User: The target is the UPF0225 protein YchJ from Nitrosophilus labii: MAPDALTLMKSRYCAYATGKVHYIIKTTHPDNSDYTEDTKRWKEDIALFCKNTDFLKLTVLQFIDGKEEAYVTFSAILSSGELKEKSRFLKKDGKWLYVDGEFN

The starting nanobody, numbered sequentially along its chain, is: EVQLQASGGGLVQAGGSLRLSCAASRSSNNIQMWGWYRQAPGKQRELVASIDLMGNTNYPDSVKGRFAISRDNAENTVYLQMNSLKPEDTAVYYCNTMTSGFRIFWGQGTQVTVSS

The predicted pose of the binder on its target:
């Protein structure tokens, strides 16, 4: 259980890099717009992507901490291209979970 | 969830061209990147083209200069133009999308066969 949203974000990046798909699903907030109770496709799609993608670099650009809501902006370099996202996290039952993100 | 439909595969002679299409079932404000991948029998699936929201593209050396990815935002469709095809390009081609948080949706594949 991550102590803050920054630690959660880093752990999810590592989980993607190592193909730990159950961890990704476990740490996703139900309010995520792509959340689904039937996780079979979700797990399969992530696992296949992780197997075929190199996760090359993670740079944290900003961390805005909070009591129940937090944000982490990052840049990630993958073999498929560079990504930048401002990720939003909420606390649910004492646990930080990933909710959604925006791209700019 | 995003549903993807890839099409446009077929049989073509070496040196020829094909254009693949991948239509998304709906527009999503969260789609950050589109990709084309291929998988030959007994091989790992590999990236052949990607394009992001800003239009930045990425290609491996094996297809650079021969393949071109493009988007049609009005139709929620991405394309792969494949020129100067070689027998080594024979594979099932798949498209995917990435939404926020590295969430991935894969489409069904389309077969491309390049005869010598």
């Amino acid at each position: 259980m991550a102590p803050d949203a920054l630690t959660l974000m880093k752990s999810r990046y590592c989980a993607y890099a190592t193909g730990k798909v159950h961890y990704i699903i476990k740490t996703t907030h139900p309010d995520n717009s792509d959340y689904t109770e039937d996780t079979k496709r979700w797990k399969e799609d992530i696992a296949l992507f992780c197997k075929n993608t190199d996760f090359l670099k993670l740079t944290v650009l900003q961390f805005i901490d909070g009591k129940e809501e937090a944000y982490v902006t990052f840049s990630a370099i993958l073999s498929s291209g560079e990504l930048k996202e401002k990720s939003r996290f909420l606390k649910k039952d004492g646990k930080w979970l990933y909710v959604d993100g925006e791209f700019n | 969830e995003v549903q993807l439909q890839a099409s446009g595969g077929g049989l073509v002679q070496a040196g020829g061209s094909l254009r693949l299409s991948c239509a998304a079932s709906r527009s999503s404000n969260n789609i950050q990147m589109w990709g084309w991948y291929r998988q030959a029998p007994g091989k790992q699936r590999e990236l052949v083209a990607s394009i992001d929201l800003m239009g930045n593209t990425n290609y491996p050396d094996s297809v650079k200069g021969r393949f071109a990815i493009s988007r049609d935002n009005a139709e929620n469709t991405v394309y792969l133009q494949m020129n100067s095809l070689k027998p080594e390009d024979t594979a099932v081609y798949y498209c995917n999308t990435m939404t926020s948080g590295f969430r991935i949706f894969w489409g069904q594949g389309t077969q491309v066969t390049v005869s010598s």

Expert: Every structure and binding outcome here is computed, and nothing has been measured.

User: What happens with Asn58→Ser in CDR2 and Phe105→Ser in CDR3?

Expert: This mutant is less likely to bind, by the model. Asn58 hydrogen-bonds to the backbone of target Ser79, which the shorter serine only grazes. Ser105 gives up the phenylalanine's packing against target Asp34. Either loss could matter, and the starting design remains the template.

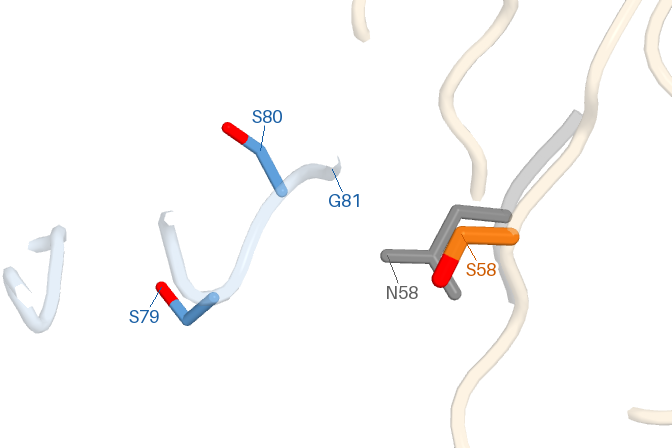
Asn58→Ser beside target Ser79, Ser80 and Gly81, with the old side chain gray, the new one orange and target residues blue. These views use one predicted model apiece and draw its polar contacts as dashes; the discussion ignores those that don't recur across predictions.

User: And Leu53→Ile in CDR2 with Gly101→Ile in CDR3?

Expert: The pair is predicted to be strongly deleterious. Position 53 loses its contact with target Phe103. Ile101 reaches target Tyr13, Phe74, Leu78 and Leu83, but of the glycine's backbone hydrogen bonds to target Tyr16, Glu85 and Tyr98, only that to Glu85 survives. A branched side chain may force the loop to rearrange.

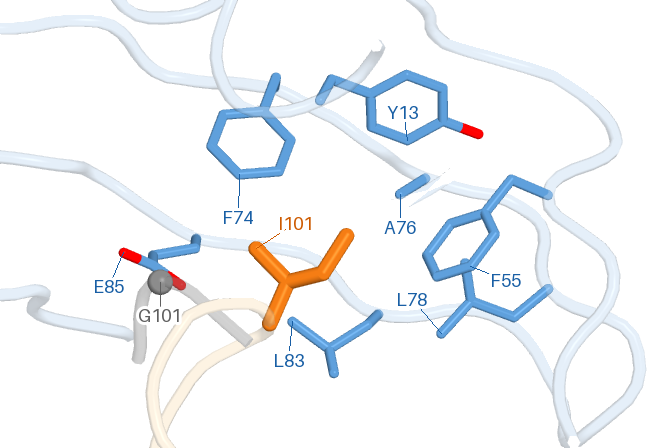
Gly101→Ile near target Tyr13, Phe74, Leu83 and Glu85, with the old binder laid onto the new pose.

User: What about Leu53→Trp and Met54→Asp, both in CDR2?

Expert: By the model, this mutant is more likely to bind, and it becomes the template. Tryptophan keeps the leucine's contact with target Phe103 and offers it a broader, aromatic surface. Met54 has no steady partner, whereas Asp54 brushes the oppositely charged target Lys84. Binder Gln32 also gains a hydrogen bond to that lysine's backbone.

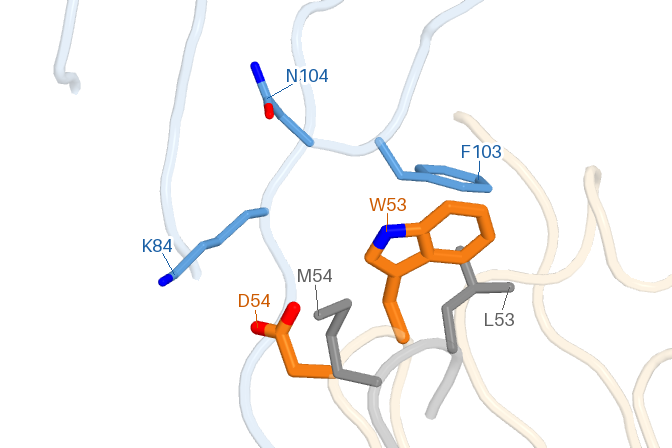
Leu53→Trp and Met54→Asp with target Lys84, Phe103 and Asn104.

User: How do Met33→Ile in CDR1 and Ile104→Ser in CDR3 fare?

Expert: They are predicted to be beneficial, and both enter the template. Ile33 still lies against target Ser80 and Gly81 but trades Leu83 for Glu82. Ser104 keeps target Phe49 and lets go of Asp45. The pose shifts, and binder Arg26 and Thr99 lose their bonds to target Asp34. The gain may reflect the new seating more than any single contact.

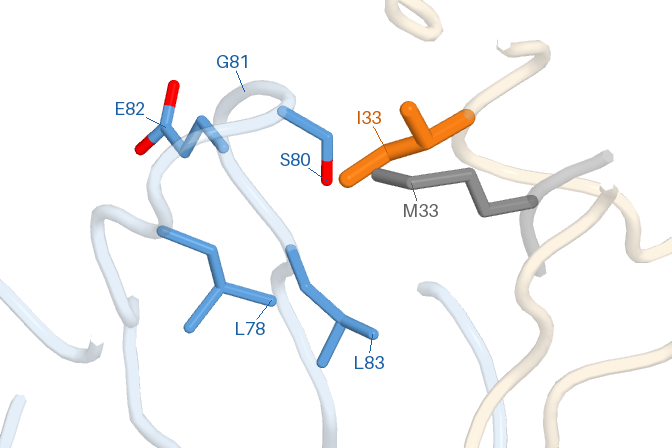
Met33→Ile beside target Ser80, Gly81, Glu82 and Leu83.

User: Suppose CDR3 takes Ser100→Ala and Arg103→Ile.

Expert: Binding becomes much less likely, by the model. Ser100 hydrogen-bonds to the backbone of target Phe103 and touches target Glu85, Gly101 and Glu102. Alanine, lacking the hydroxyl, keeps only the Gly101 contact. Ile103 still meets target Asp34 but cannot form the arginine's salt bridge. Removing both polar anchors probably explains the drop.

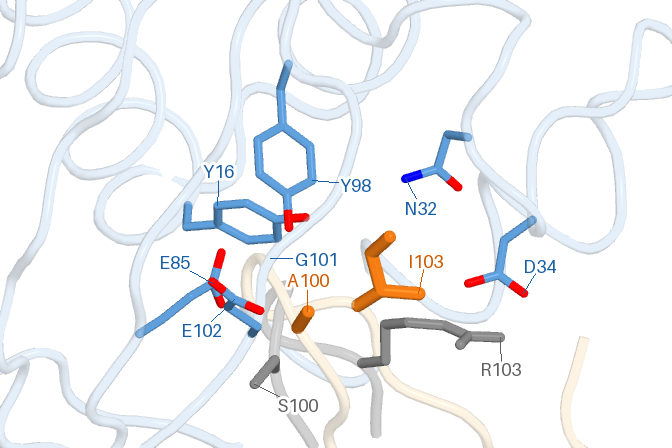
Ser100→Ala and Arg103→Ile with target Asp34, Glu85, Gly101 and Glu102.

User: What if Trp53→Leu is combined with Asn58→Lys?

Expert: That is predicted to be neutral, so the template stays. Leucine makes only glancing contact with target Phe103, where tryptophan rests against it. The long lysine settles onto target Ser80 and Gly81, which Asn58 now hardly reaches. A loss and a gain may cancel, or neither may matter much.

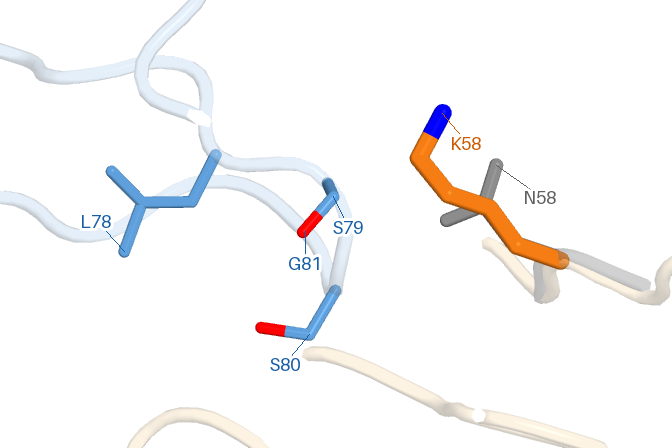
Asn58→Lys beside target Ser79, Ser80 and Gly81.

User: And Ser50→His in CDR2 with Phe102→Ile in CDR3?

Expert: This mutant is far less likely to bind, by the model, and its placement is too uncertain to read contacts from. In the template, Ser50 hydrogen-bonds to the backbone of target Ser80. Phe102 fills a hydrophobic pocket lined by target Tyr13, Tyr16, Phe49, Phe55, Phe74, Ala76, Leu78 and Leu83. Isoleucine may underfill that pocket, and histidine may suit the serine's site poorly.

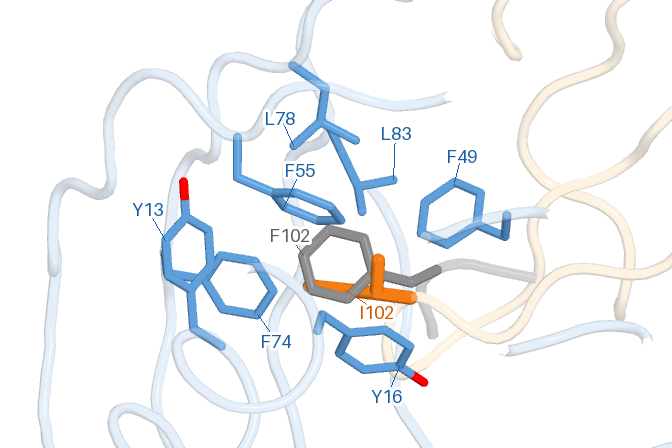
Phe102→Ile among target Tyr13, Tyr16, Phe49, Phe55 and Phe74.

User: What do Ser50→Thr and Asp52→Arg do in CDR2?

Expert: Together they are predicted to be deleterious. Threonine preserves the hydrogen bond to target Ser80. Arginine keeps the aspartate's bond to the backbone of target Glu82 and turns a like-charge pairing into a salt bridge. These contacts look favorable and do not explain the result, though binder Leu47 does lose touch with Ser80.

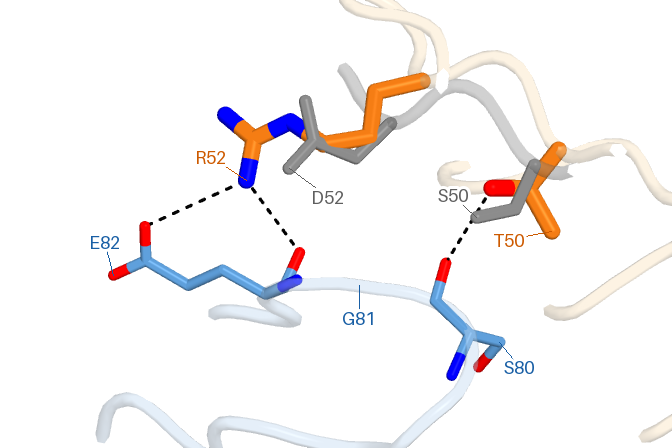
Ser50→Thr and Asp52→Arg with target Ser80, Gly81 and Glu82.

User: How about Ile33→Val with Ser104→Arg?

Expert: The prediction is strongly deleterious. The smaller valine holds target Ser80 but loses Gly81 and Glu82. Arg104 touches target Phe49 as serine does, yet binder Phe102 parts from target Phe74, and binder Trp106 from target Leu48. A long, charged side chain may disturb this hydrophobic area.

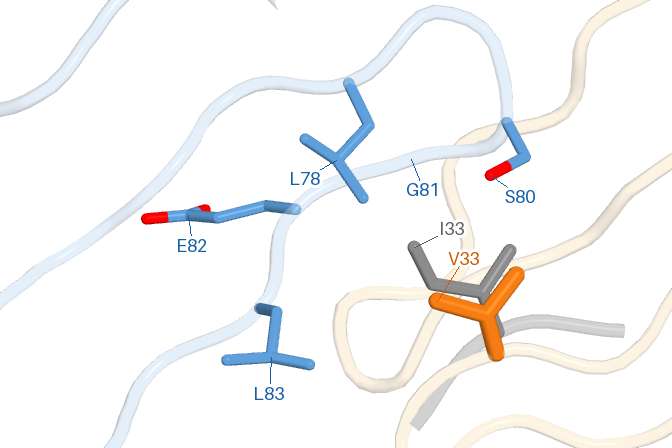
Ile33→Val beside target Ser80, Gly81 and Glu82.

User: And Phe102→Leu with Ser104→Glu?

Expert: By the model, these make binding less likely. Leucine retains target Tyr16, Phe49 and Leu83 but misses the rest of the pocket, suggesting that hydrophobicity without the ring's size and shape is insufficient. Glu104 stays against Phe49, which offers its charge no partner.

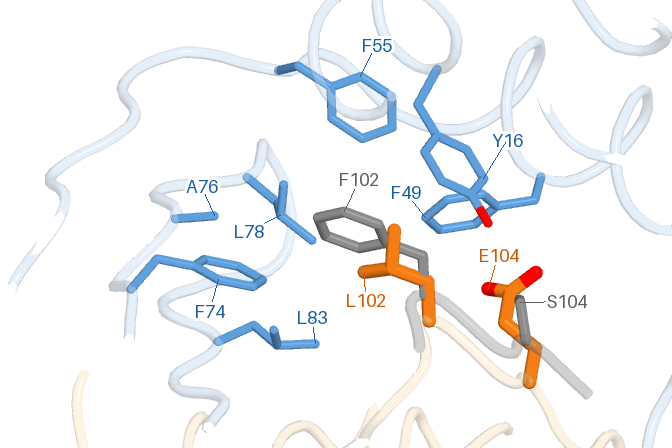
Phe102→Leu and Ser104→Glu with target Tyr16, Phe49, Phe74 and Leu83.

User: What comes of Arg103→Tyr and Ser104→Ala?

Expert: This pair is predicted to be highly deleterious. Tyr103 lies against target Asp34 and Trp42 but forms no salt bridge, while Ala104 keeps the Phe49 contact. A new salt bridge from binder Asp54 to target Lys84 does not compensate. As with Ile103, losing the positive charge beside Asp34 is a plausible cause.

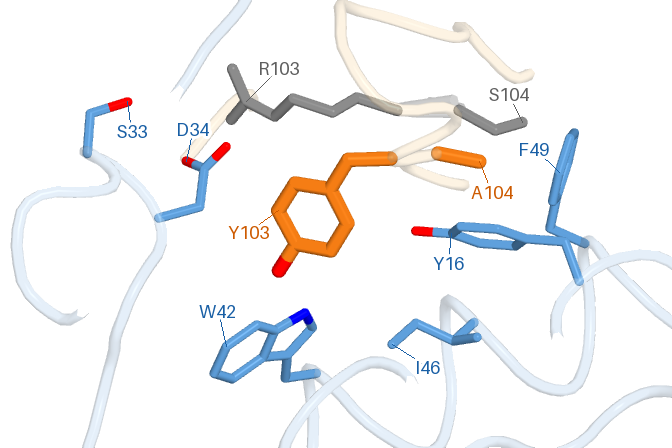
Arg103→Tyr and Ser104→Ala with target Asp34, Trp42 and Phe49.

User: Consider Phe102→Val with Ser104→Lys.

Expert: The mutant is much less likely to bind, by the model, and no reliable pose emerges. Valine would presumably leave much of the phenylalanine's pocket empty, and lysine would bring a charge toward target Phe49.

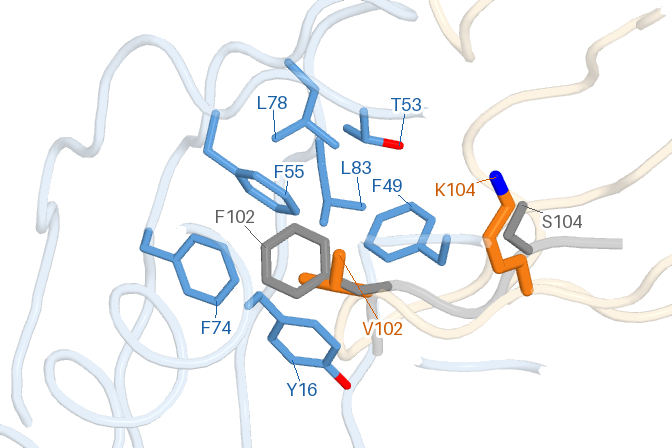
Phe102→Val and Ser104→Lys with target Tyr16, Phe49, Phe55 and Phe74.

User: What if Phe102→Val is paired with Ser50→Asp?

Expert: That is predicted to be severely deleterious, again without a trustworthy pose. Aspartate normally cannot donate a hydrogen bond to the backbone of target Ser80 as a hydroxyl can. Val102 fares poorly with either partner mutation, which points toward the missing ring without isolating it.

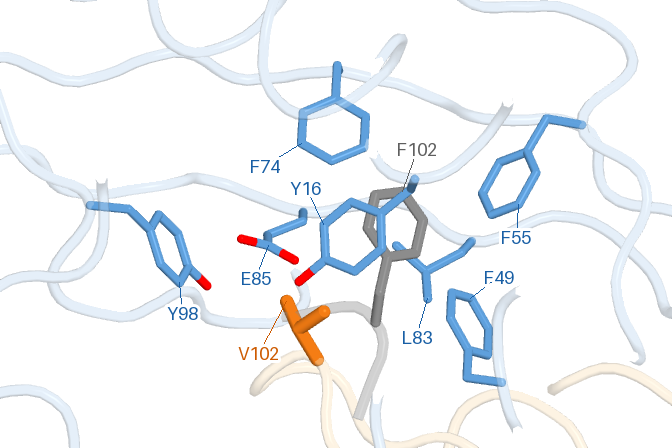
Phe102→Val near target Tyr16, Phe49, Phe55 and Phe74, with the mutant laid onto the template's pose.

User: And Met98→Phe with Ser100→Gly, both in CDR3?

Expert: By the model, binding is far less likely. Phe98 keeps the methionine's contacts with target Phe49, Leu78 and Leu83 and adds Thr53. Gly100 loses the hydrogen bond to target Phe103 and only skims Glu85. The result echoes Ala100 and suggests that the hydroxyl matters, although the bulkier Phe98 could contribute.

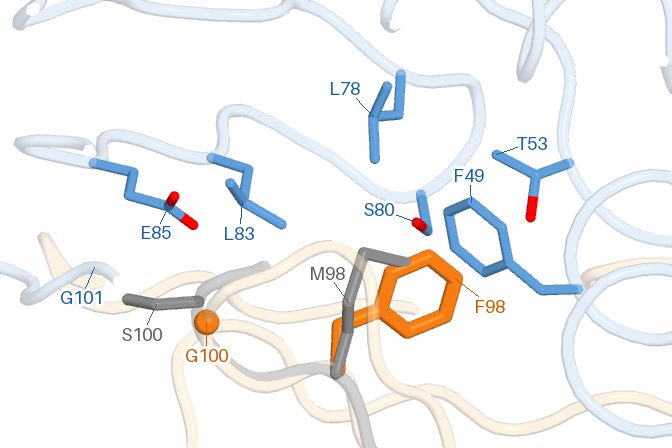
Met98→Phe and Ser100→Gly with target Phe49, Thr53, Leu83 and Glu85.

User: What about Gln32→His in CDR1 with Asp52→Asn?

Expert: These mutations are predicted to be deleterious. Histidine keeps the packing on target Leu83 and Phe103 but swaps a hydrogen bond to the Lys84 backbone for one to Glu85. Asn52 retains the bond to the backbone of target Glu82 and removes the like-charge pairing. As with Arg52, relieving that apparent repulsion brings no net gain, and the contacts leave the cause unclear.

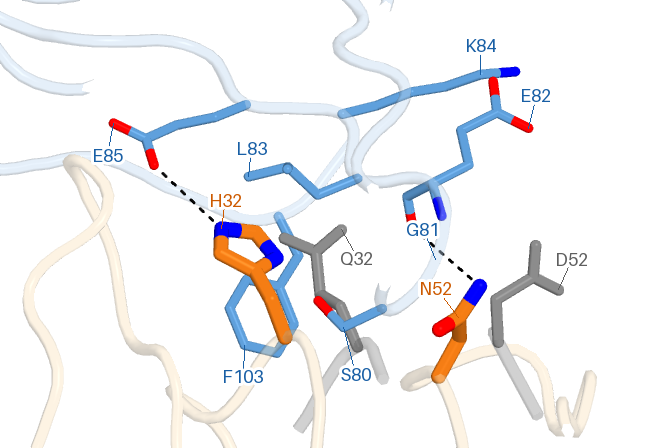
Gln32→His and Asp52→Asn with target Glu82, Lys84, Glu85 and Phe103.

User: How does Asn58→Arg with Met98→Ile turn out?

Expert: This mutant is more likely to bind, by the model, and becomes the template. Like lysine, arginine is long enough to lie across target Ser80 and Gly81. Ile98 keeps target Phe49 while giving up Leu78 and Leu83, so those contacts seem dispensable at this position. Binder Trp53 also gains a hydrogen bond to target Glu82. Neither mutation can be credited alone.

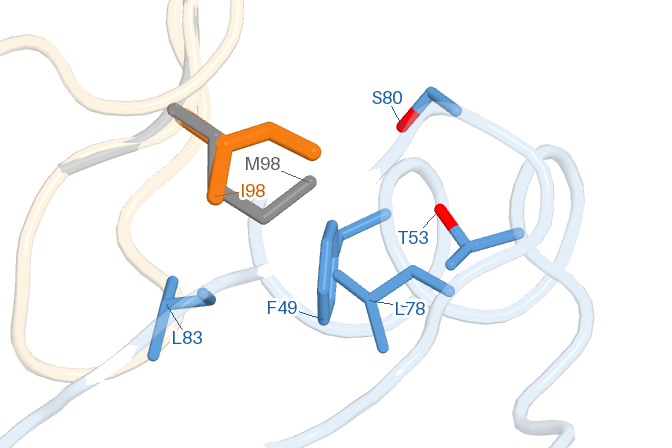
Met98→Ile near target Phe49, Leu78 and Leu83.

User: And Ser50→Asn with Ile98→Val?

Expert: A strongly deleterious effect is predicted. Asn50 still touches target Ser80 but loses the hydrogen bond to its backbone, while Val98 stays on target Phe49. Binder Leu47 also slips off Ser80, and Trp53 loses its bond to target Glu82. The site around position 50 may be too tight for anything larger than serine.

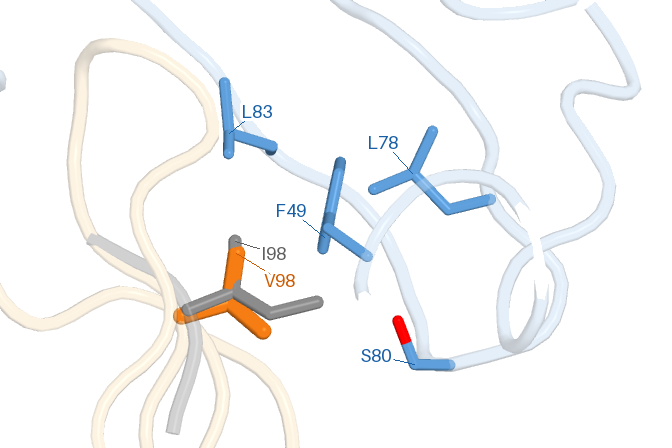
Ile98→Val near target Phe49, Leu78 and Leu83.

User: What happens with Arg58→Leu and Gly101→Asn?

Expert: The mutant is less likely to bind, by the model. Leu58 keeps target Ser80 but loses Gly81. Asn101 preserves the backbone bond to target Glu85 and adds hydrogen bonds to Asp34 and Tyr98. However, binder Asp52 and Trp53 both lose their bonds to target Glu82, which may outweigh those gains.

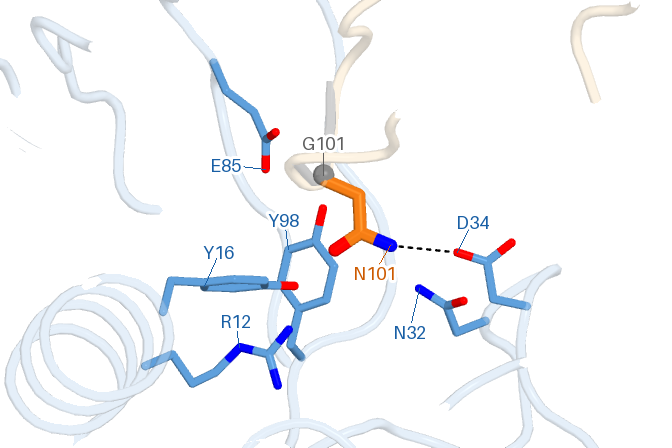
Gly101→Asn with target Asp34, Glu85 and Tyr98.

User: Which design comes out best overall?

Expert: It is the template carrying Met33→Ile, Leu53→Trp, Met54→Asp, Asn58→Arg, Met98→Ile and Ile104→Ser. By the model, it is far more likely to bind than the starting nanobody, and its interface is predicted with confidence.

Its sequence is: EVQLQASGGGLVQAGGSLRLSCAASRSSNNIQIWGWYRQAPGKQRELVASIDWDGNTRYPDSVKGRFAISRDNAENTVYLQMNSLKPEDTAVYYCNTITSGFRSFWGQGTQVTVSS

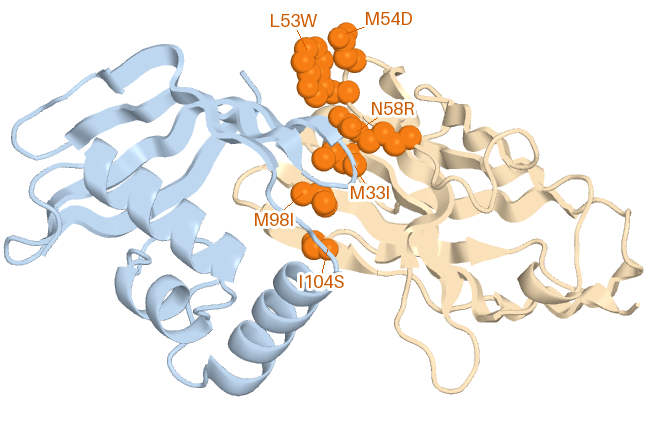
The whole final complex, with the target pale blue, the binder pale orange and side chains that differ from the start as orange spheres.

User: So what does this target want from a binder?

Expert: The predictions favor a CDR3 that places the aromatic Phe102 in the target's hydrophobic pocket. Around it, they favor a hydroxyl at 100 for the backbone of target Phe103, glycine at 101, and arginine at 103 for target Asp34. Ile98 and the small, polar Ser104 sit against target Phe49.

Along target residues 80 to 84, the favored binder has Gln32 and Ser50 hydrogen-bonding to the backbone, with Ile33 and a long side chain such as Arg58 supplying packing. Asp52 stays despite the nearby target Glu82, and Trp53 spans Glu82, Lys84 and Phe103.

Since the mutations come in pairs, individual roles remain inferences. The predictions disfavor aliphatic replacements for Phe102, a side chain at 101, a charge at 104, larger residues at 50, and losing either the Ser100 hydroxyl or the Arg103 charge.